The starting design is an antibody Fv modelled against a DUF7660 domain-containing protein from Pseudomonadaceae. All structures here are predicted, and every effect on binding is computed from them rather than measured.

Starting design: VH: QVQLQESGPGLVKPSQTLSLTCSFSGFSSKTKNPSMGWIRQPSGKGLEWLAYINSFNVLFYNPSLKSRLTISKDTSKNQVSLKITSVTAADTAVYFCARVRLDRFRYWGQGTLVTVSS VL: DIQMTQSTSSLSASVGDRVTITCRASQRIYGFVAWYQQKPGKAVKLLIYYANNLQSGVPSRFSGSGSGTDYTLTISSLQQEDFATYFCQQSYDIPLTFGQGTKLEIK

Target: MAPTIQTREDFQQFLALLAEDYRANGQEWENADIGSFLEALSIYSKDIDGYYKNTNQQVDASAPSWRVFAEMLCGARVYE

Predicted complex (target, then binder):
């Protein structure tokens, strides 16, 4: 999903897909209300480096990119 | 009917490795890979967070003990384990397993006492 | 590391009293605080998360408040079963840290 996100236009399309996923599958999101989603996003934004290490991806989450933002949002759906 | 049950050795000699296992059950069916962690409490003292392994299998350790701690999770067995190497009397405590959610501990086991003594 | 300080280690109160327990963080924690109840022989129970949210199954006499570095747990009308030790915990940053606890005792 997120590895192809390189431009602002890619990110806009990702957001449209994320919104569509919420409408279709929002009950499967661990963090389905705005409050819990924002809390998860805040915490996961600090923790996402561990995900990249665990999956052997050479991604520097301290450098802003459309890909990292998209993956943070995607993870916040289910992050505990 | 969430259940968390710690299992440990009771008594461990100094310099040995302390091994703990927690069996967990009863979580929501939408929870496929629960975040699980460990907290300890020395007698008459406060709570100290040790480690957790999150829903993406990322490991987080308390930096004060990081070199001595290993956490692992086996979701096929519904178990989370903790090892602490090179134990001393300071490691004597009740050890709790807990379900972690957004850096807080939603469900706790009842704890298991581990005593480090010669 | 973020230190959590509960300035009162022990409180005496009577059934029916309004009780407040305070917790101070060594830096701003933006509401990332949880409160726990510990009784001998029982599993620790999460009461309040994210400063002021009541965990499901917890009686409504429990509430949380605060901002910045200062947070409180309030029990509006103390019941017999509320005599326990209460801990705050910051959930803002690693390492996760707890206050030293406040033991609530029968007067």
């Amino acid at each position: 999903m997120a590895p192809t996100i390189q431009t602002r236009e890619d990110f806009q399309q990702f957001l449209a897909l994320l919104a569509e996923d919420y409408r279709a599958n929002g009950q499967e999101w661990e963090n389905a209300d705005i409050g819990s989603f924002l809390e998860a996003l805040s915490i996961y934004s600090k923790d996402i480096d561990g995900y990249y290490k665990n999956t052997n991806q050479q991604v520097d989450a301290s450098a802003p990119s459309w890909r990292v933002f998209a993956e943070m949002l995607c993870g916040a759906r289910v992050y505990e | 009917q969430v259940q968390l049950q710690e299992s440990g050795p009771g008594l461990v000699k100094p310099s040995q490795t302390l091994s703990l296992t927690c069996s967990f059950s009863g979580f929501s069916s939408k929870t496929k890979n629960p975040s699980m962690g460990w907290i300890r409490q020395p007698s008459g003292k406060g709570l100290e967070w040790l480690a957790y392994i999150n829903s993406f299998n990322v490991l987080f350790y308390n930096p004060s003990l990081k070199s001595r701690l290993t956490i692992s999770k086996d979701t096929s067995k519904n178990q989370v384990s903790l090892k602490i190497t090179s134990v001393t009397a300071a490691d004597t405590a009740v050890y709790f397993c807990a379900r972690v959610r957004l850096d807080r501990f939603r469900y706790w086991g009842q704890g298991t006492l581990v005593t480090v003594s010669s | 590391d973020i230190q959590m300080t509960q300035s009162t280690s022990s409180l005496s109160a009577s059934v029916g009293d309004r009780v407040t327990i305070t917790c101070r963080a060594s830096q701003r924690i933006y509401g990332f605080v949880a409160w726990y109840q510990q009784k001998p022989g029982k599993a620790v129970k999460l009461l309040i998360y994210y400063a002021n949210n009541l965990q499901s199954g917890v009686p409504s006499r429990f509430s949380g408040s605060g901002s910045g570095t200062d947070y409180t747990l309030t029990i509006s009308s103390l019941q017999q079963e509320d005599f326990a030790t209460y801990f705050c915990q910051q959930s803002y940053d690693i390492p996760l840290t707890f206050g030293q606890g406040t033991k609530l005792e029968i007067k």

Binder residues carry H: or L: for the heavy or light chain, and target residues have no prefix. Numbering runs sequentially along each chain.

The heavy chain supplies most of the interface. CDR-H2 lies against the target's final residues, V78, Y79 and E80, and against helical Y44, D47 and G50. In CDR-H3, H:L102 sits among E39, A40, I43, Y79 and E80, while nearby arginines reach E30, N31, E39 and E80. The light chain meets E39, I43 and K46.

## Variant 1: H:R99V

H:R99 in CDR-H3 forms salt bridges with E30 and E80. Replacing it with valine is predicted to be harmless, and the starting design stays the best design so far. Valine makes no steady target contact, and the backbone of H:S35 loses its hydrogen bond to E80, while H:D103 comes against I43. The salt bridges appear dispensable in this setting.

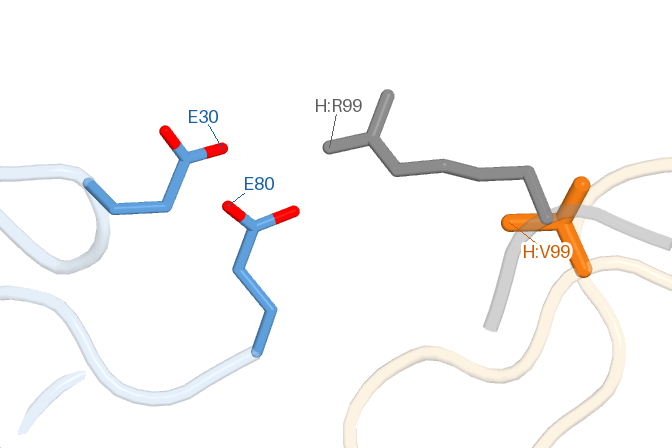
H:R99V beside E30 and E80, with the old side chain gray, the new one orange and target residues blue. Throughout, dashed lines are the polar contacts of just the one model drawn; the discussion ignores those that don't recur across predictions.

## Variant 2: H:N57L

Leucine replaces H:N57, a CDR-H2 residue that only grazes the target's N54. Binding is predicted to be unchanged, and the substitution is not kept. Leucine finds no lasting partner, so its added hydrophobic surface probably goes unused.

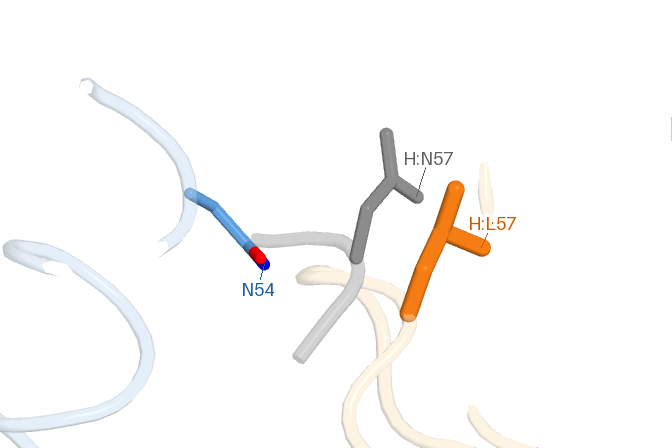
H:N57L near the target's N54.

## Variant 3: H:F56T

The ring of H:F56 in CDR-H2 rests against Y44, V78 and Y79. The much smaller threonine is predicted to be harmless, though it is not adopted. The ring's contacts give way to a backbone hydrogen bond with the target's N54, and H:R99 loses its bridge to E30. The new bond may offset some of the lost packing.

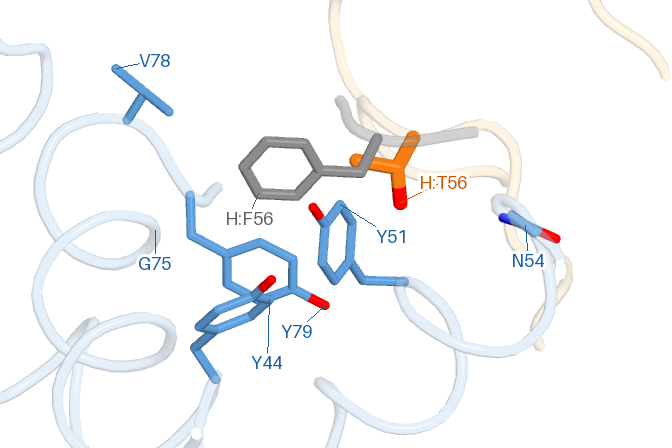
H:F56T among target residues Y44, Y51, N54, G75, V78 and Y79.

## Variant 4: H:F60Y

This substitution adds a hydroxyl to H:F60, which lies against D47 from CDR-H2. It is predicted to neither improve nor impair binding, so phenylalanine stays. Tyrosine hydrogen-bonds to D47, but that may only repay the cost of taking both polar groups away from water.

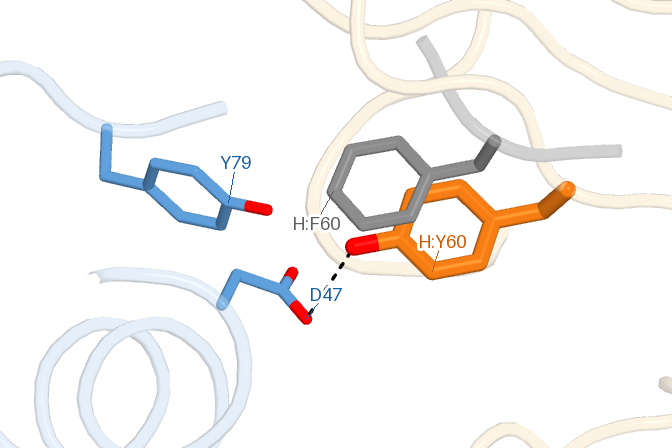
H:F60Y with target residues D47 and Y79.

## Variant 5: H:F56L

Leucine now replaces the aromatic ring that contacts Y44, V78 and Y79. The predicted effect is neutral, and H:F56 is retained. Leucine touches Y51 and Y79, and its backbone bonds to the target's N54. Elsewhere, H:V58 leaves G50 and H:R99 leaves E30. Together with the threonine result, this suggests that the loop can settle around quite different side chains here.

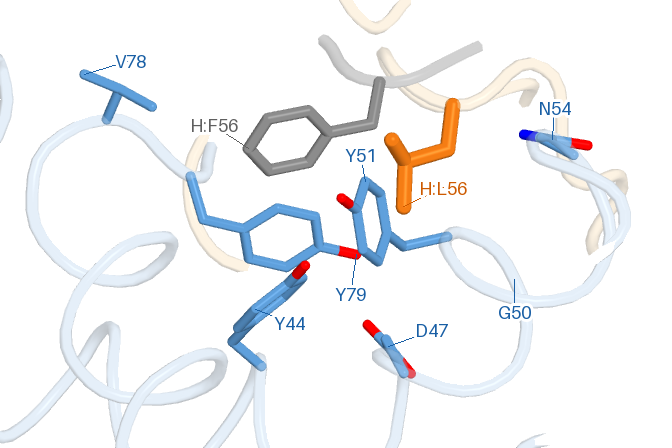
H:F56L surrounded by target residues including Y44, Y51, N54, V78 and Y79.

## Variant 6: H:S55N

H:S55 in CDR-H2 sits against E80. Asparagine in its place is predicted to improve binding greatly, and this variant becomes the best design so far. H:N55 keeps the contact with E80 and hydrogen-bonds to the backbone of V78 and E80. H:S35 gains a further hydrogen bond to E80, while H:R99 loses its bridge to E30. The longer amide side chain probably reaches main-chain groups that serine cannot, securing the end of the target chain.

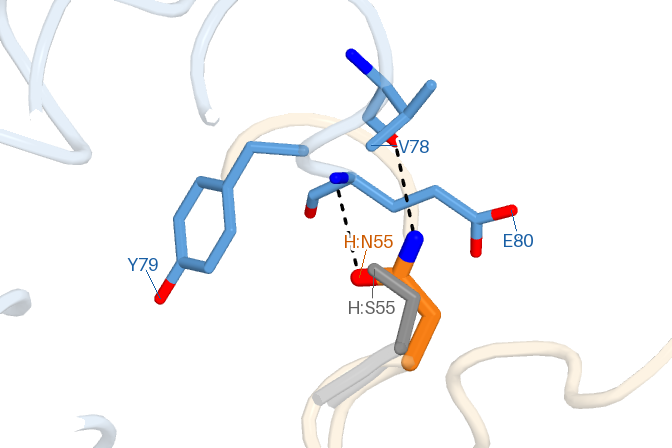
H:S55N beside target residues V78, Y79 and E80.

## Variant 7: H:R99K

With H:N55 in place, H:R99 pairs only with E80. Exchanging it for lysine is predicted to be harmless, and the exchange is not carried forward. Lysine preserves the salt bridge. Around it, H:K30 gains contacts with W29 and E30, and H:L102 with Y79, while H:S35, H:N54 and H:F56 each lose some packing. Since valine is also tolerated in the starting design, this position seems undemanding.

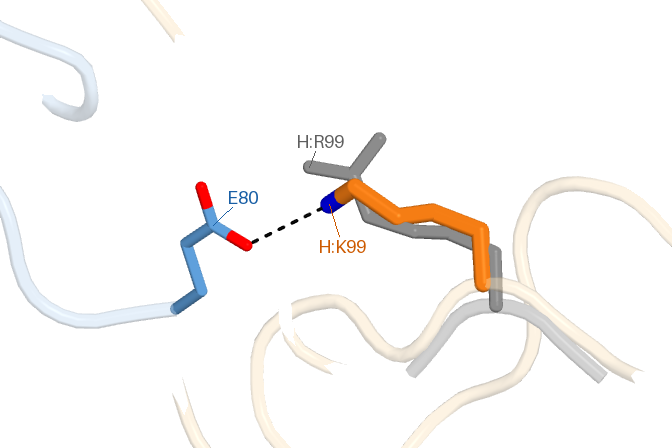
H:R99K next to the target's E80.

## Variant 8: H:N55D

Aspartate replaces the asparagine that bonds to the backbone of V78 and E80. This is predicted to be very harmful, so H:N55 stays. Those hydrogen bonds disappear, a negative charge now sits close to E80, and H:S35 loses its hold on E80 as well. Aspartate has nearly the shape of asparagine but lacks its side-chain hydrogen-bond donor, so lost donation and charge repulsion are the likely causes.

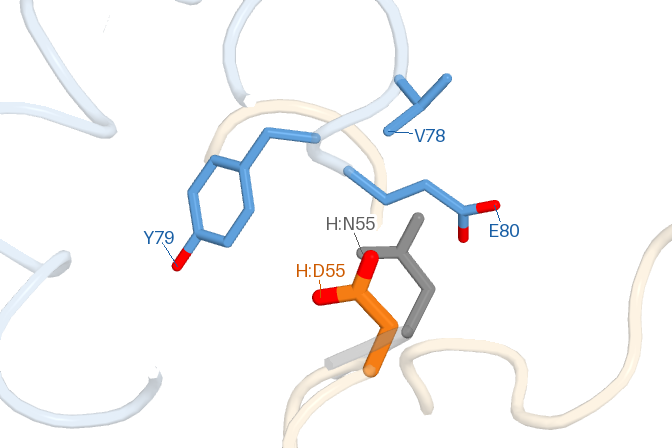
H:N55D with target residues V78, Y79 and E80.

## Variant 9: L:Y50A

L:Y50 in CDR-L2 leans on E39. Trimming it to alanine leaves predicted binding about the same, and tyrosine is kept. Alanine scarcely reaches E39, and H:F56 loses a contact with G75. The tyrosine ring apparently adds little against this charged side chain.

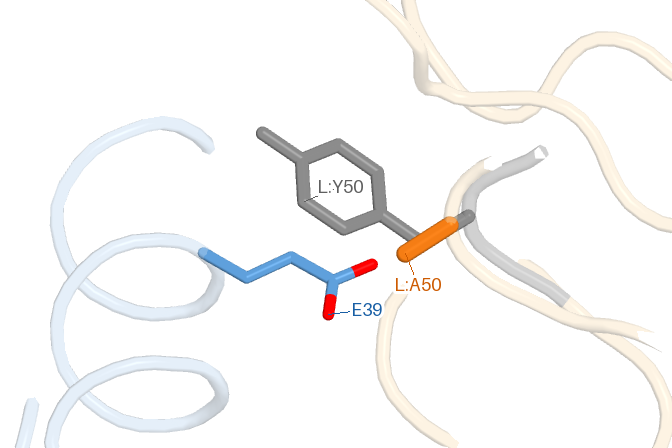
L:Y50A near the target's E39.

## Variant 10: H:L59K

H:L59 lies in CDR-H2 but has no consistent contact with the target. Lysine here is predicted to be harmless and is not adopted. It also stays out of contact, so its charge is probably too far from the target's acidic groups to matter.

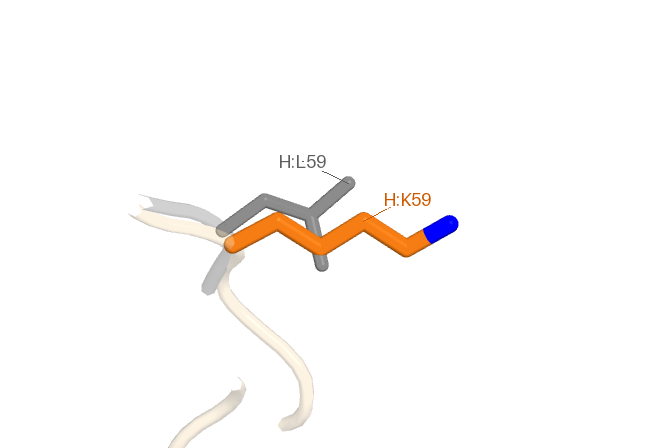
H:L59K, with no target residue close enough to be drawn.

## Variant 11: H:R104S

H:R104 in CDR-H3 forms a salt bridge with E39. Shortening it to serine is predicted to impair binding, and arginine stays. Serine makes no steady target contact and nothing is gained elsewhere, which points to the missing charge pair as the cause. Unlike the bridges from H:R99, this one appears to matter.

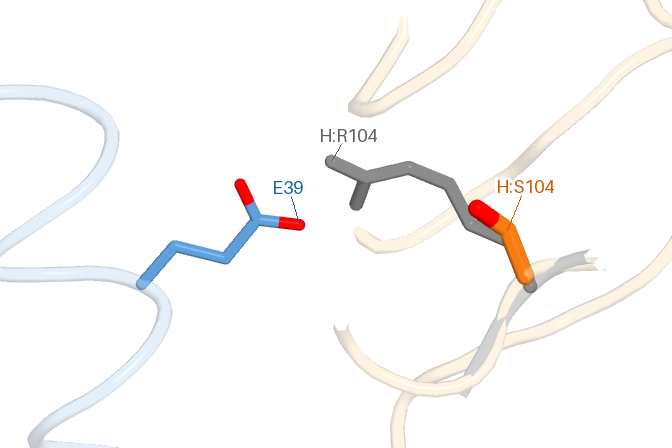
H:R104S and the target's E39.

## Variant 12: H:D103R

H:D103 in CDR-H3 holds a negative charge close to D47. Reversing that charge with arginine is predicted to be helpful, and the best design so far now carries H:S55N+H:D103R. Arginine forms a salt bridge with D47 and lies along I43, although it also approaches the positive K46. Turning repulsion into attraction at D47, with the added packing, probably outweighs that cost.

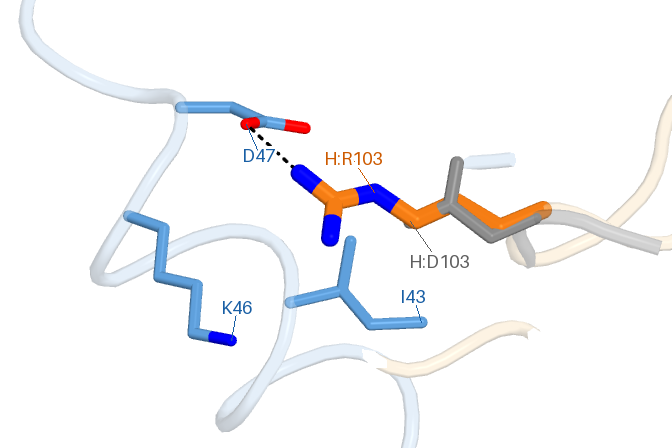
H:D103R beside target residues I43, K46 and D47.

## Variant 13: H:V58I

H:V58 in CDR-H2 rests on the helix at G50. Isoleucine, one carbon larger, is predicted to improve binding and joins the best design so far. It touches the same glycine, so the contacts alone do not explain the gain. It may fit more closely into the hollow that glycine leaves on a helix surface.

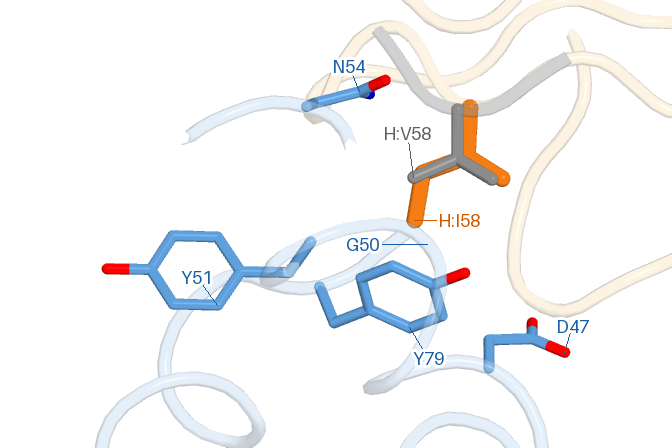
H:V58I among target residues D47, G50, Y51, N54 and Y79.

## Variant 14: H:N54S

H:N54 in CDR-H2 lies against Y79 and hydrogen-bonds to it. With serine there, binding is predicted to hold steady, and asparagine is retained. Serine keeps the contact but not the bond. H:N55 now touches Y79 and H:I58 touches Y51, while H:S35 loses packing against E80 and H:F56 parts from the target's Y51 and N54. These shifts may roughly cancel.

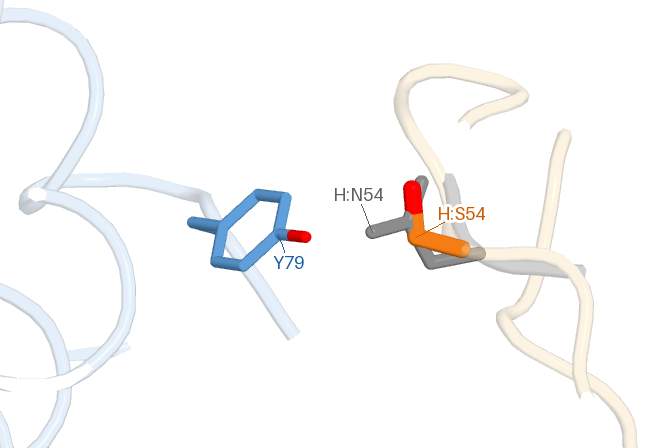
H:N54S next to the target's Y79.

## Variant 15: H:R101Q

H:R101 in CDR-H3 hydrogen-bonds to N31 and the backbone of E30. Glutamine is predicted to be a harmless replacement, but it is not carried forward. It makes its own hydrogen bond to E30, suggesting that a neutral polar group can serve this target loop about as well as a charged one.

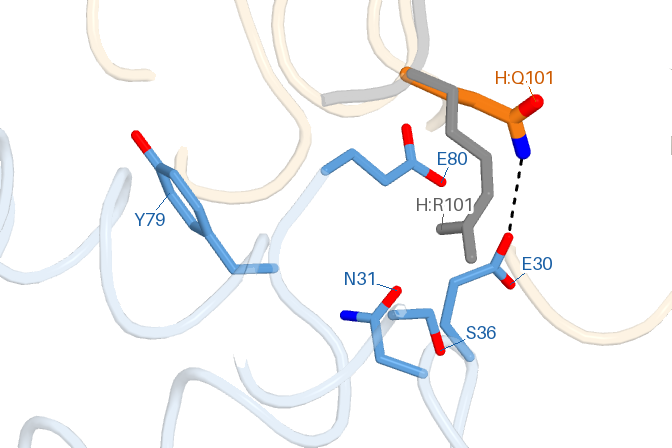
H:R101Q with target residues E30, N31, S36, Y79 and E80.

## Variant 16: H:T31S

Serine removes a methyl group from H:T31, a CDR-H1 residue in faint contact with E30 and E80. No appreciable change in binding is predicted, and threonine stays. Serine just brushes E80, consistent with a peripheral position where the methyl contributes little.

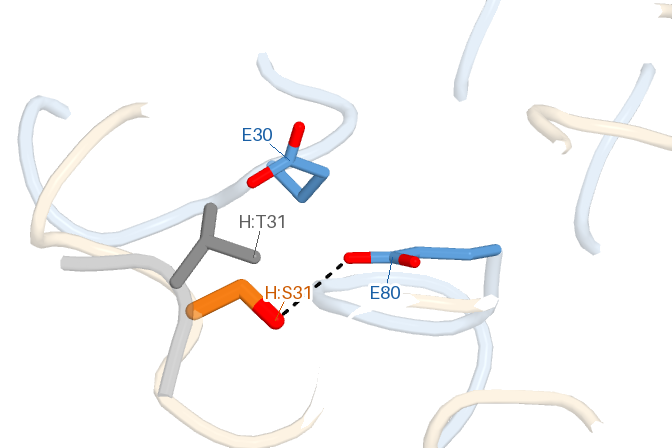
H:T31S near target residues E30 and E80.

## Variant 17: H:K30N

In the best design so far, H:K30 of CDR-H1 hydrogen-bonds to the backbone of Q27. The change to asparagine is predicted to be harmless and is not kept. The shorter side chain only skims Q27, E28 and E30. The lost bond probably counts for little, as is common for a flexible lysine at the rim of an interface.

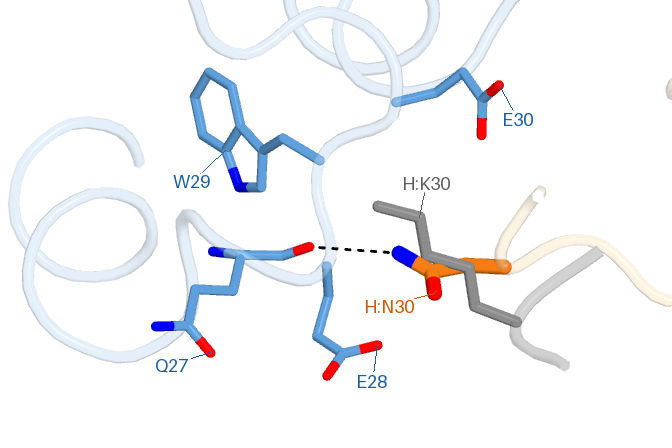
H:K30N alongside target residues Q27, E28, W29 and E30.

## The final design and the target's preferences

The best design overall is H:S55N+H:V58I+H:D103R. It is predicted to bind far better than the starting design, and its interface is modelled with confidence.

Final design: VH: QVQLQESGPGLVKPSQTLSLTCSFSGFSSKTKNPSMGWIRQPSGKGLEWLAYINNFNILFYNPSLKSRLTISKDTSKNQVSLKITSVTAADTAVYFCARVRLRRFRYWGQGTLVTVSS VL: DIQMTQSTSSLSASVGDRVTITCRASQRIYGFVAWYQQKPGKAVKLLIYYANNLQSGVPSRFSGSGSGTDYTLTISSLQQEDFATYFCQQSYDIPLTFGQGTKLEIK

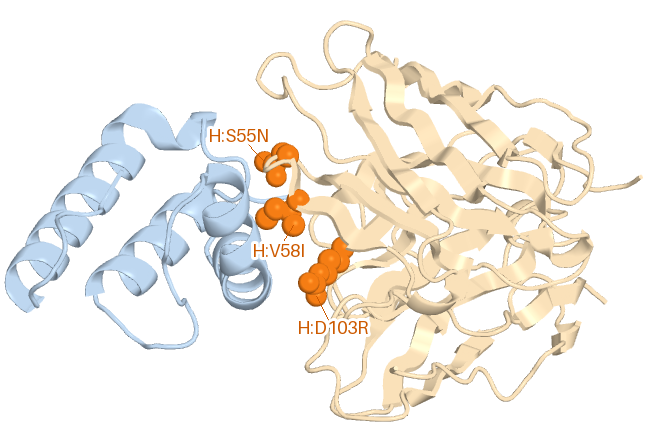
The whole final complex, with the target pale blue, the binder pale orange and the side chains of H:S55N+H:V58I+H:D103R as orange spheres.

The predictions favor a binder that grips the target's terminal stretch, V78 to E80, through hydrogen bonds. Asparagine at H:55 brings the largest predicted gain, with H:S35 also holding E80. Along the helix, they favor arginine at H:103 and H:104, opposite D47 and E39, and isoleucine over valine at H:58 against G50. H:L102 and L:F32 cover the area around I43, and L:Y92 and L:D93 engage K46, but no variant tests their importance.

There appears to be more freedom at H:30, H:31, H:54, H:56, H:57, H:59, H:60, H:99, H:101 and L:50, where the substitutions tried are predicted to be harmless one at a time. Although this face of the target is acidic, positive charge does not seem to help everywhere, so its placement matters. Above all, the predictions favor avoiding aspartate at H:55 beside E80 or at H:103 beside D47, and avoiding a side chain at H:104 that gives up the salt bridge to E39.